# Antibody variants against a Nocardioides cyclic nucleotide-binding domain-containing protein

The target was a cyclic nucleotide-binding domain-containing protein from Nocardioides sp.

Target sequence (residues unprefixed): MARIDPKIARLAQLPLFEGCSTKELLEIGAHLDEVALPAGATLTHEGAIEPQAFLLASGRAEVRAHGVVVAELSGGELVGEISLLDRTRSRTATVTALTPVVAFVLTPRDLASILNLSPVVAERVHREWARRAAALETLAS

Starting Fv (heavy H: and light L:, each numbered sequentially): VH: EVQLVQSGAEVKKPGASVKVSCKASGYLLKYEYMYWVRQAPGQGLEWIGEIALYNLETNFNEKFKSRATLTVDTSTSTAYLELSSLRSEDTAVYYCARGSSMAYWGQGTLVTVSS VL: DIQMTQSPSSLSASVGDRVTITCKASQNIYGKLAWFQQKPGKAPKGLIRSASILQSGVPSRFSGSGSGTDFTLTISSLQPEDFATYYCQQYFSDTLTFGQGTKVEIK

Predicted starting complex, target first:
Amino acid sequence: MARIDPKIARLAQLPLFEGCSTKELLEIGAHLDEVALPAGATLTHEGAIEPQAFLLASGRAEVRAHGVVVAELSGGELVGEISLLDRTRSRTATVTALTPVVAFVLTPRDLASILNLSPVVAERVHREWARRAAALETLAS
Amino acid sequence: EVQLVQSGAEVKKPGASVKVSCKASGYLLKYEYMYWVRQAPGQGLEWIGEIALYNLETNFNEKFKSRATLTVDTSTSTAYLELSSLRSEDTAVYYCARGSSMAYWGQGTLVTVSS
Amino acid sequence: DIQMTQSPSSLSASVGDRVTITCKASQNIYGKLAWFQQKPGKAPKGLIRSASILQSGVPSRFSGSGSGTDFTLTISSLQPEDFATYYCQQYFSDTLTFGQGTKVEIK
């Protein structure tokens, strides 16, 4: 009988980790700490230099840039990943919980360890980083 | 097994600079950090800073930020710490480290600063 | 900066003893804690990462536990080669900090 750690079961449900083995998820999970945030809590602050990122496990959050709501995020989405790969960049948006949120907290060093563990995860993170970096250039112009 | 081999001991006068090398055996991981730590005689460990191999971004203990430079030559898998404006309190063993949470350390480089 | 305080600063123990070393952070570090062993004249060696995960090649008599601000390194049955200085380190913030060290000496 397989014993399923609730944290590992939660990670296995996230698109970022699709195709990861149980061993990979155990090692990835060792770099992730779960936090619970109430509705209304702010995950990122536009203009701030904040090195940590959040991987949403459950709940909904709103993305607001220049006073305008530009997106809604839900479980499986990474918040603040640009700062993980470029610590000198300020946050491009304020992300606020719309409902209670469960998330995993990552530092840049945690992300680096995870990317070395799984090439598939690394490709997904880089693809998302590139997509968001291009969107930032569009907004700045 | 992962090995880090550092350059030999250095004796410097106050005001000079020192450059310590740290050569990694085998392949450097794309997302690896190289860390630098020192230990003065009879004292504990003090983090100097780190360099991210992915983008060469550096991050320093504020105490050293104005005097320390970290670089990496990826073609030789060698990291470097340069510390300028040396003082006697900079006398220490200087270590490089790599791996998840600094799992693997170089053998150390004694830098002695005396007049 | 996050301050890391180890207890005790030193201890004397016999081979076979169970040894416990504590490390307290000045704020929540979300389990981002490592333990290191250093023998005299030698480089430090990583023992534990993520508060409780043994590094490769580390004997199973070493274990780590704790969360939030309070962390513990345990050596279940002290061996002659375990007489060393032990350091904790947080890596949650951008500024990495070490505890002051705990020296484990032969009784």
């Amino acid at each position: 009988m397989a014993r399923i750690d609730p944290k590992i079961a939660r990670l296995a449900q996230l698109p970022l980790f699709e195709g990861c083995s149980t061993k990979e998820l155990l090692e990835i999970g060792a770099h992730l700490d779960e936090v619970a945030l109430p509705a209304g809590a702010t995950l990122t602050h536009e203009g701030a230099i904040e090195p940590q990122a959040f991987l949403l496990a459950s709940g909904r959050a709103e993305v607001r840039a220049h006073g305008v709501v530009v997106a809604e995020l839900s479980g499986g989405e990474l918040v603040g990943e640009i700062s993980l790969l470029d610590r000198t960049r300020s946050r491009t948006a304020t992300v606020t919980a719309l409902t209670p949120v469960v998330a995993f907290v990552l530092t840049p060093r945690d992300l680096a360890s995870i990317l070395n563990l799984s090439p598939v995860v690394a490709e997904r993170v880089h693809r998302e980083w590139a997509r968001r970096a291009a969107a930032l250039e569009t907004l700045a112009s | 097994e992962v090995q880090l081999v550092q350059s030999g001991a250095e004796v410097k006068k106050p005001g000079a600079s020192v450059k310590v090398s740290c050569k990694a055996s085998g392949y450097l991981l794309k997302y690896e950090y190289m860390y630098w730590v020192r230990q003065a005689p009879g004292q504990g460990l003090e983090w100097i800073g780190e360099i991210a191999l992915y983008n060469l971004e550096t991050n320093f203990n504020e105490k050293f930020k104005s005097r320390a430079t970290l670089t990496v030559d990826t073609s030789t898998s060698t990291a470097y710490l340069e510390l300028s404006s040396l003082r006697s309190e900079d006398t220490a063993v200087y270590y490089c480290a790599r791996g998840s949470s600094m799992a693997y350390w170089g053998q150390g480089t004694l830098v002695t600063v005396s007049s | 900066d996050i301050q890391m305080t180890q207890s005790p600063s030193s201890l004397s123990a016999s081979v076979g003893d169970r040894v416990t070393i504590t490390c307290k952070a000045s704020q929540n570090i979300y389990g981002k804690l490592a333990w290191f062993q250093q023998k005299p004249g030698k480089a430090p060696k990583g023992l534990i990462r993520s508060a409780s995960i043994l590094q490769s090649g580390v004997p199973s008599r070493f274990s780590g536990s704790g969360s939030g601000t309070d962390f513990t390194l345990t050596i279940s049955s002290l061996q002659p080669e375990d007489f060393a200085t032990y350091y904790c380190q947080q890596y949650f913030s951008d500024t990495l900090t070490f505890g002051q060290g705990t020296k484990v000496e032969i009784k």

All structures and binding outcomes described here were computed, and none was measured.

## Variant 1: K to Q at position H:30, K to Y at position L:32

These swaps in CDR-H1 and CDR-L1 were strongly disfavored by the calculation. H:K30 had only grazed N116, whereas L:K32 had formed salt bridges with D33 and D110 and a hydrogen bond to the backbone of target H31. The variant could not be placed reliably. Tyrosine may have fitted that acidic site poorly, but neither swap was isolated. The starting design remained the incumbent.

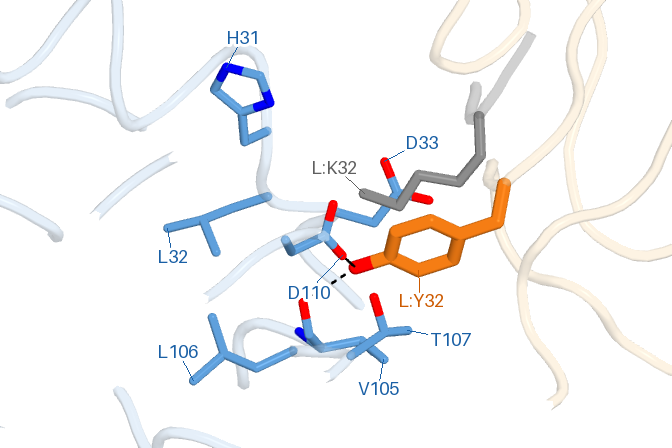
K (gray) to Y (orange) at position L:32, with target residues including H31, D33 and D110 in blue. In every panel, a dashed line is a polar contact in that particular model; the text follows the consensus of the predictions, so the two can differ.

## Variant 2: Y to F at position H:33, L to I at position L:96

The calculation was indifferent to these conservative swaps in CDR-H1 and CDR-L3, so neither was kept. H:F33 retained the tyrosine's packing against R109 and A112 and added R87 and P108. L:I96 rested against R109 as leucine had.

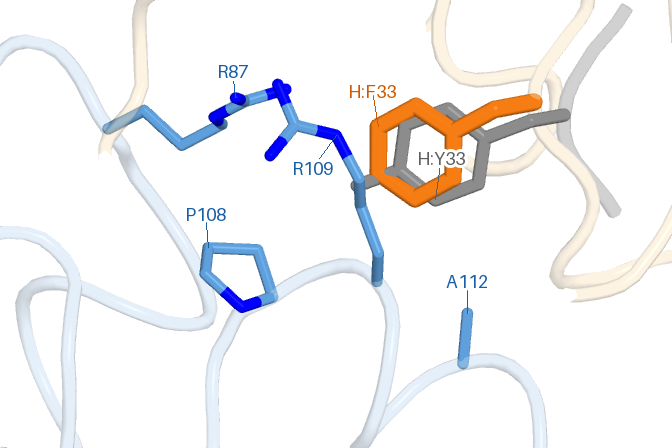
Y to F at position H:33, beside R87, P108, R109 and A112.

## Variant 3: Y to L at position H:31, E to S at position H:57

Shrinking these CDR-H1 and CDR-H2 residues was heavily disfavored. H:Y31 had lain across the helical residues A112, L115, N116, A122 and H126, hydrogen-bonding to N116 and H126. Leucine kept only the packing against L115 and N116. H:S57 lost glutamate's hydrogen bond to the R87 backbone, and H:N55 lost its bond to the L85 backbone. Either swap could have been responsible.

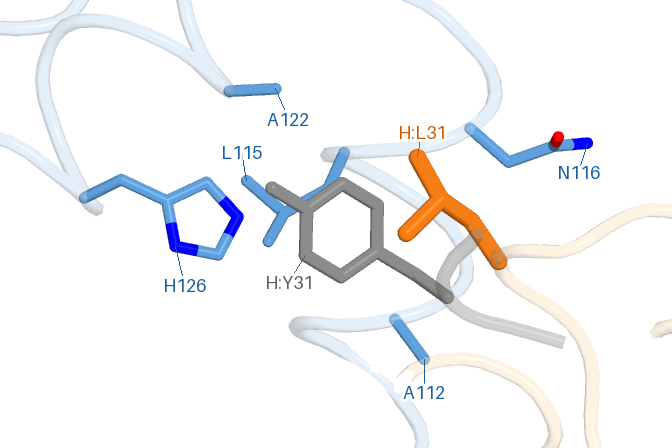
Y to L at position H:31, beside A112, L115, N116, A122 and H126.

## Variant 4: S to G at position H:101

Glycine in CDR-H3 was neither favored nor disfavored, and the incumbent stayed. Neither residue made lasting contact with the target.

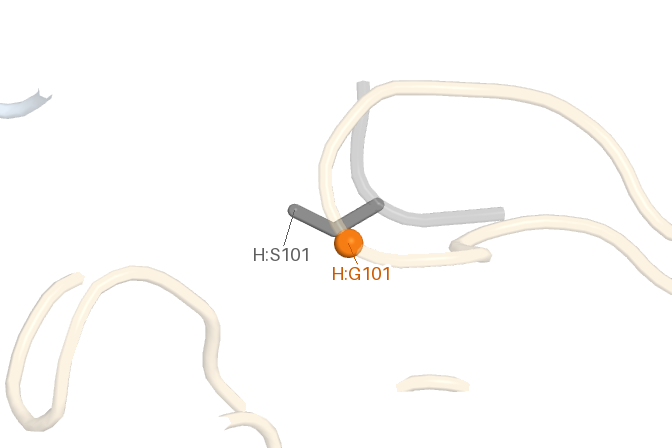
S to G at position H:101, with no target residue near enough to draw.

## Variant 5: L to R at position L:96

The calculation disfavored arginine here. It still lay against R109 but brought two positive charges together, which probably explains why it fared worse than isoleucine. H:S100 gained a hydrogen bond to target H31, while H:Y54 and H:N55 lost their contacts with L85, and L:I53 left A30.

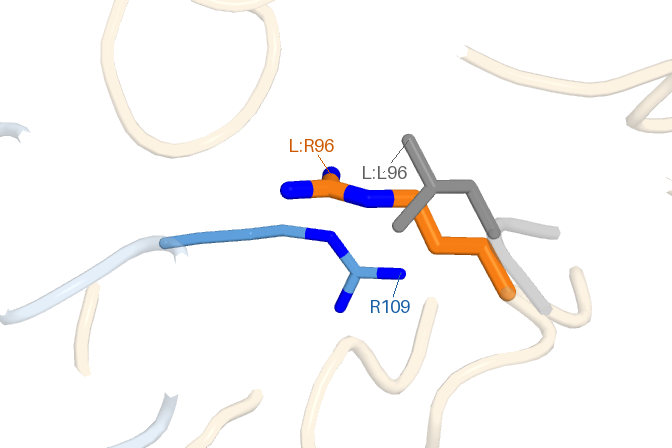
L to R at position L:96, next to R109.

## Variant 6: Y to W at position H:33, Y to D at position H:35

This CDR-H1 pair came out about level with the incumbent and was dropped. Tryptophan added P108 to the packing against R109 and A112, and H:D35 turned a glancing contact with R109 into a salt bridge. Losses may have offset these gains: L:Y91 and L:S93 gave up backbone hydrogen bonds to R109, and H:Y54 left L85.

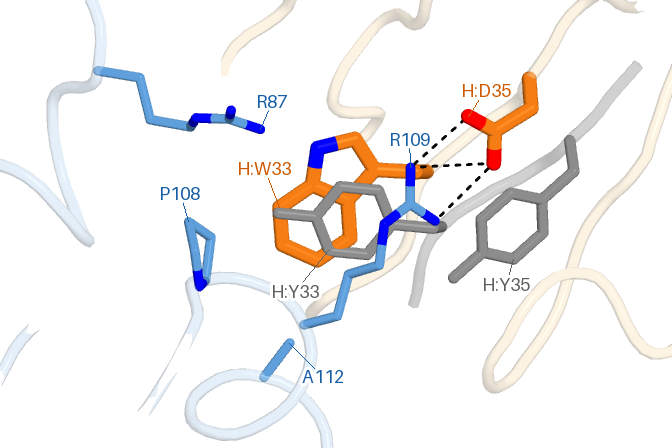
Y to W at position H:33 and Y to D at position H:35, near P108, R109 and A112.

## Variant 7: K to W at position L:32

On its own, this swap was strongly disfavored by the calculation. Lysine had bridged D33 and D110, whereas tryptophan yielded no dependable model of the complex. As with tyrosine, a bulky ring may have crowded a site suited to a slender, flexible chain.

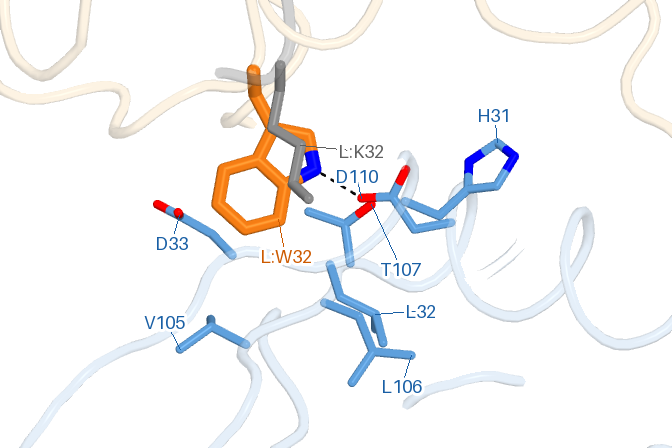
K to W at position L:32, among target H31, D33, V105 and D110.

## Variant 8: A to L at position H:52, Y to H at position L:91

The calculation favored these swaps in CDR-H2 and CDR-L3, and both entered the incumbent. Alanine had made no persistent contact, but H:L52 reached the target's L85. L:H91 lost the tyrosine's backbone hydrogen bond to R109 and only brushed T107 and R109. Hydrophobic packing between the leucines is a plausible explanation, although neither swap was tested alone.

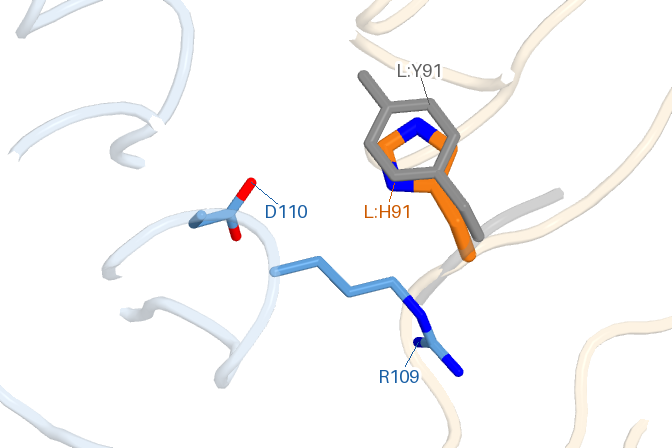
Y to H at position L:91, near R109 and D110.

## Variant 9: D to W at position L:94

Tryptophan in CDR-L3 made no appreciable difference against the new incumbent and was not retained. It preserved aspartate's contact with P51 and backbone hydrogen bond to R109, and spread over L85, D86, R87 and P108. The contacts do not explain why that extra coverage brought nothing.

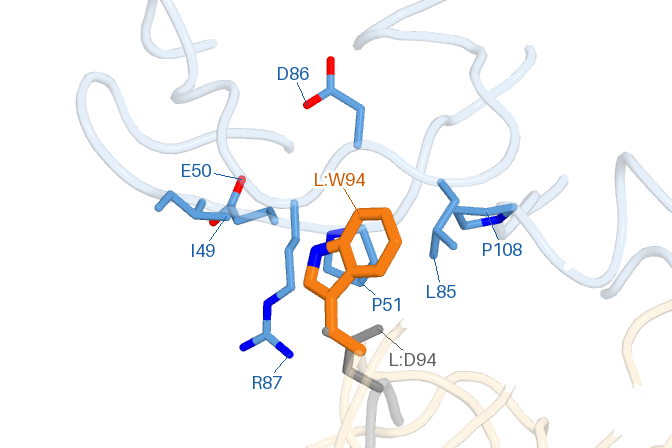
D to W at position L:94, with P51, L85, D86, R87 and P108.

## Variant 10: Y to F at position H:31, Y to D at position H:33

Replacing both tyrosines was disfavored. H:F31 held on to A112, L115 and N116 but, lacking a hydroxyl, lost the hydrogen bond to H126, along with the packing there. H:Y54 also left H126. H:D33 merely skimmed R87 and R109, where a ring had covered P108, R109 and A112. The missing hydroxyl, the missing ring or both may have mattered.

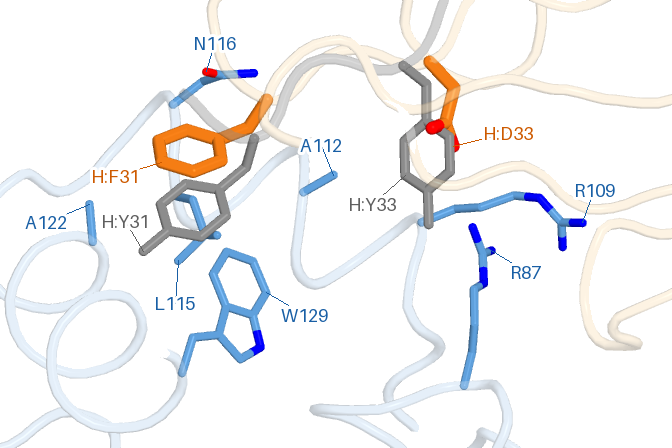
Y to F at position H:31 and Y to D at position H:33, near R109, A112, L115 and N116.

## Variant 11: K to S at position L:32, D to L at position L:94

The calculation had no clear preference for this light-chain pair, so the incumbent stood. Serine gave up lysine's salt bridges and hydrogen bonds, only grazing D33, T107 and D110. L:L94 kept aspartate's contacts and added R87. New backbone hydrogen bonds, from L:G31 to D33 and L:H91 to R109, may have compensated. This suggests that the aromatic swaps at L:32 suffered from bulk more than from lost charge.

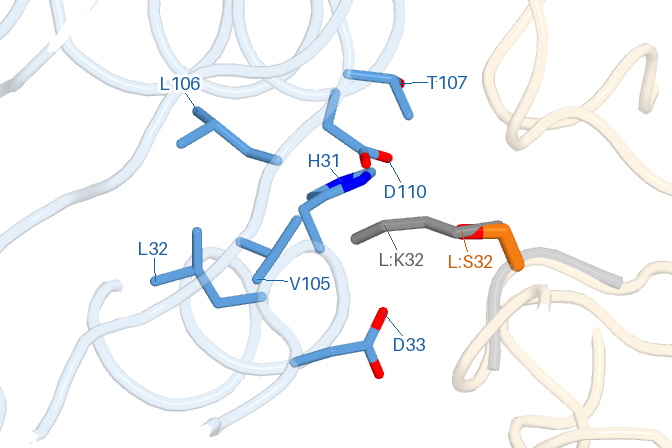
K to S at position L:32, beside D33, T107 and D110.

## Variant 12: Y to K at position H:31, Y to F at position H:35

Together, these CDR-H1 swaps were disfavored by the calculation. H:K31 still met L115 and N116 but lost A112 and H126, while H:F35 lay against R109 as tyrosine had. L:K32 gained packing with V105, but H:L29, H:Y33 and H:E57 lost it with N116, P108 and R87, respectively. Removing H:Y31 seems the likelier cause, though it was again not isolated.

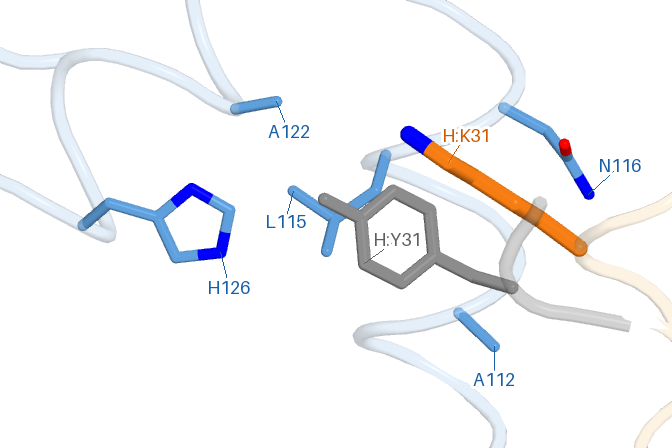
Y to K at position H:31, facing A112, L115, N116 and H126.

## Variant 13: G to S at position L:31

This single CDR-L1 swap was favored by the calculation and carried forward. Glycine had scarcely reached D33, whereas serine hydrogen-bonded to it through both backbone and side chain. A small hydroxyl is a natural partner for a carboxylate, and these bonds probably account for the gain.

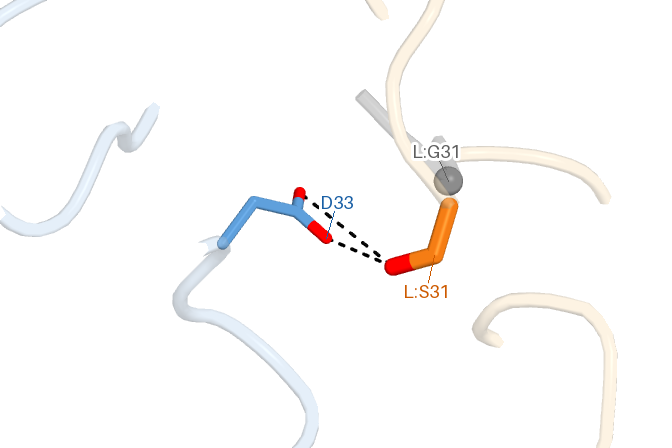
G to S at position L:31, next to D33.

## Variant 14: L to S at position H:29, E to G at position H:50

Trimming these CDR-H1 and CDR-H2 side chains was roughly neutral, and neither swap was adopted. H:S29 replaced packing against N116 with a hydrogen bond, while H:Y31 lost its backbone bond there and gained contact with A122. Glycine removed the H:E50 salt bridge to R109, but L:D94 traded its backbone bond to that arginine for a salt bridge, perhaps filling the role.

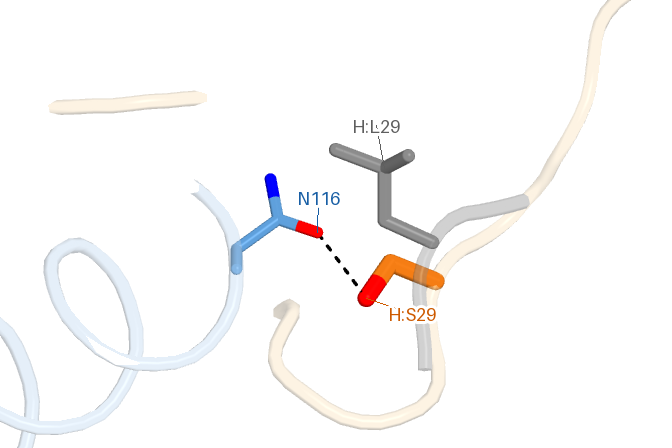
L to S at position H:29, next to N116.

## Variant 15: L to D at position H:52, Y to K at position H:54

The calculation disfavored putting these charges into CDR-H2. Both old side chains had leaned on L85, and the tyrosine also on H126. Neither replacement kept a stable contact, consistent with a patch that prefers nonpolar partners.

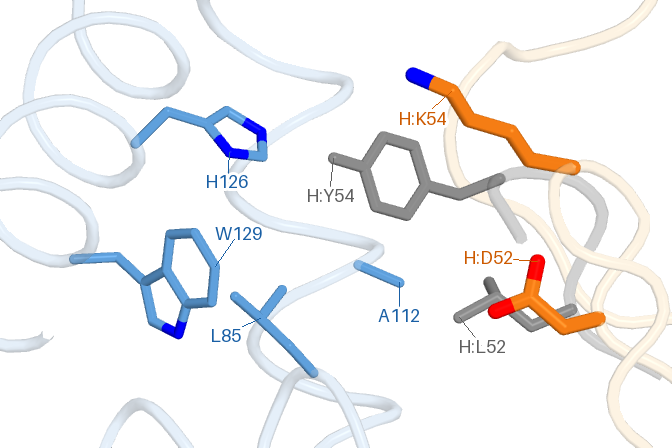
L to D at position H:52 and Y to K at position H:54, near L85, H126 and W129.

## Variant 16: E to I at position H:57

Isoleucine was neither favored nor disfavored, leaving the incumbent in place. It removed a negative charge beside D86, kept the packing there and added R87. L:F92 gained a backbone hydrogen bond to Q52, but H:Y54 slipped off L85, possibly cancelling the benefit.

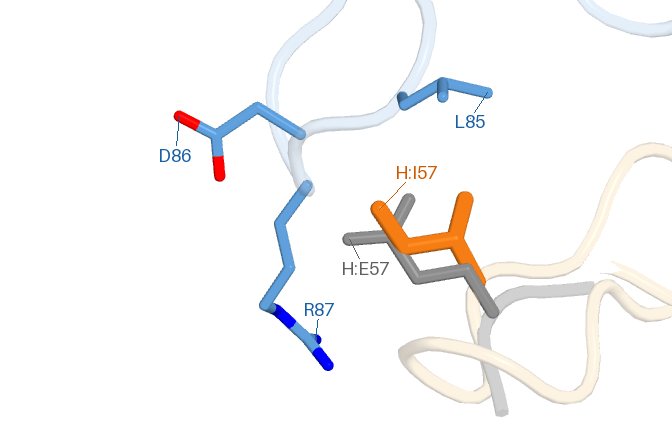
E to I at position H:57, beside L85, D86 and R87.

## The final design and what the target wants

Variant 13 was the best overall, strongly favored over the start and with a confidently predicted interface. It carried A to L at position H:52, Y to H at position L:91 and G to S at position L:31.

Final sequence: VH: EVQLVQSGAEVKKPGASVKVSCKASGYLLKYEYMYWVRQAPGQGLEWIGEILLYNLETNFNEKFKSRATLTVDTSTSTAYLELSSLRSEDTAVYYCARGSSMAYWGQGTLVTVSS VL: DIQMTQSPSSLSASVGDRVTITCKASQNIYSKLAWFQQKPGKAPKGLIRSASILQSGVPSRFSGSGSGTDFTLTISSLQPEDFATYYCQQHFSDTLTFGQGTKVEIK

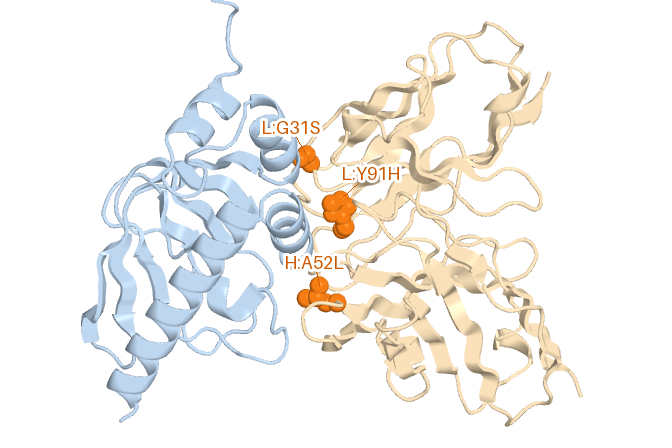
The final complex, with the target pale blue, the binder pale orange and the changed side chains as orange spheres.

Around D33 and D110, the predictions favored a small hydrogen-bond donor at L:31 beside lysine at L:32, although serine at L:32 was tolerated in a paired swap. They favored designs with leucine at H:52 and tyrosine at H:54 against L85. They also favored keeping H:Y31 across A112, L115, N116 and H126, though it was only ever replaced alongside another residue. Near R109, they accepted different aromatic rings at H:33 and either leucine or isoleucine at L:96, with an acidic partner nearby.

The predictions argued against large rings at L:32, a positive charge at L:96, and charges at H:52 and H:54 together. Extra contact alone, as with tryptophan at L:94, did not improve predicted binding.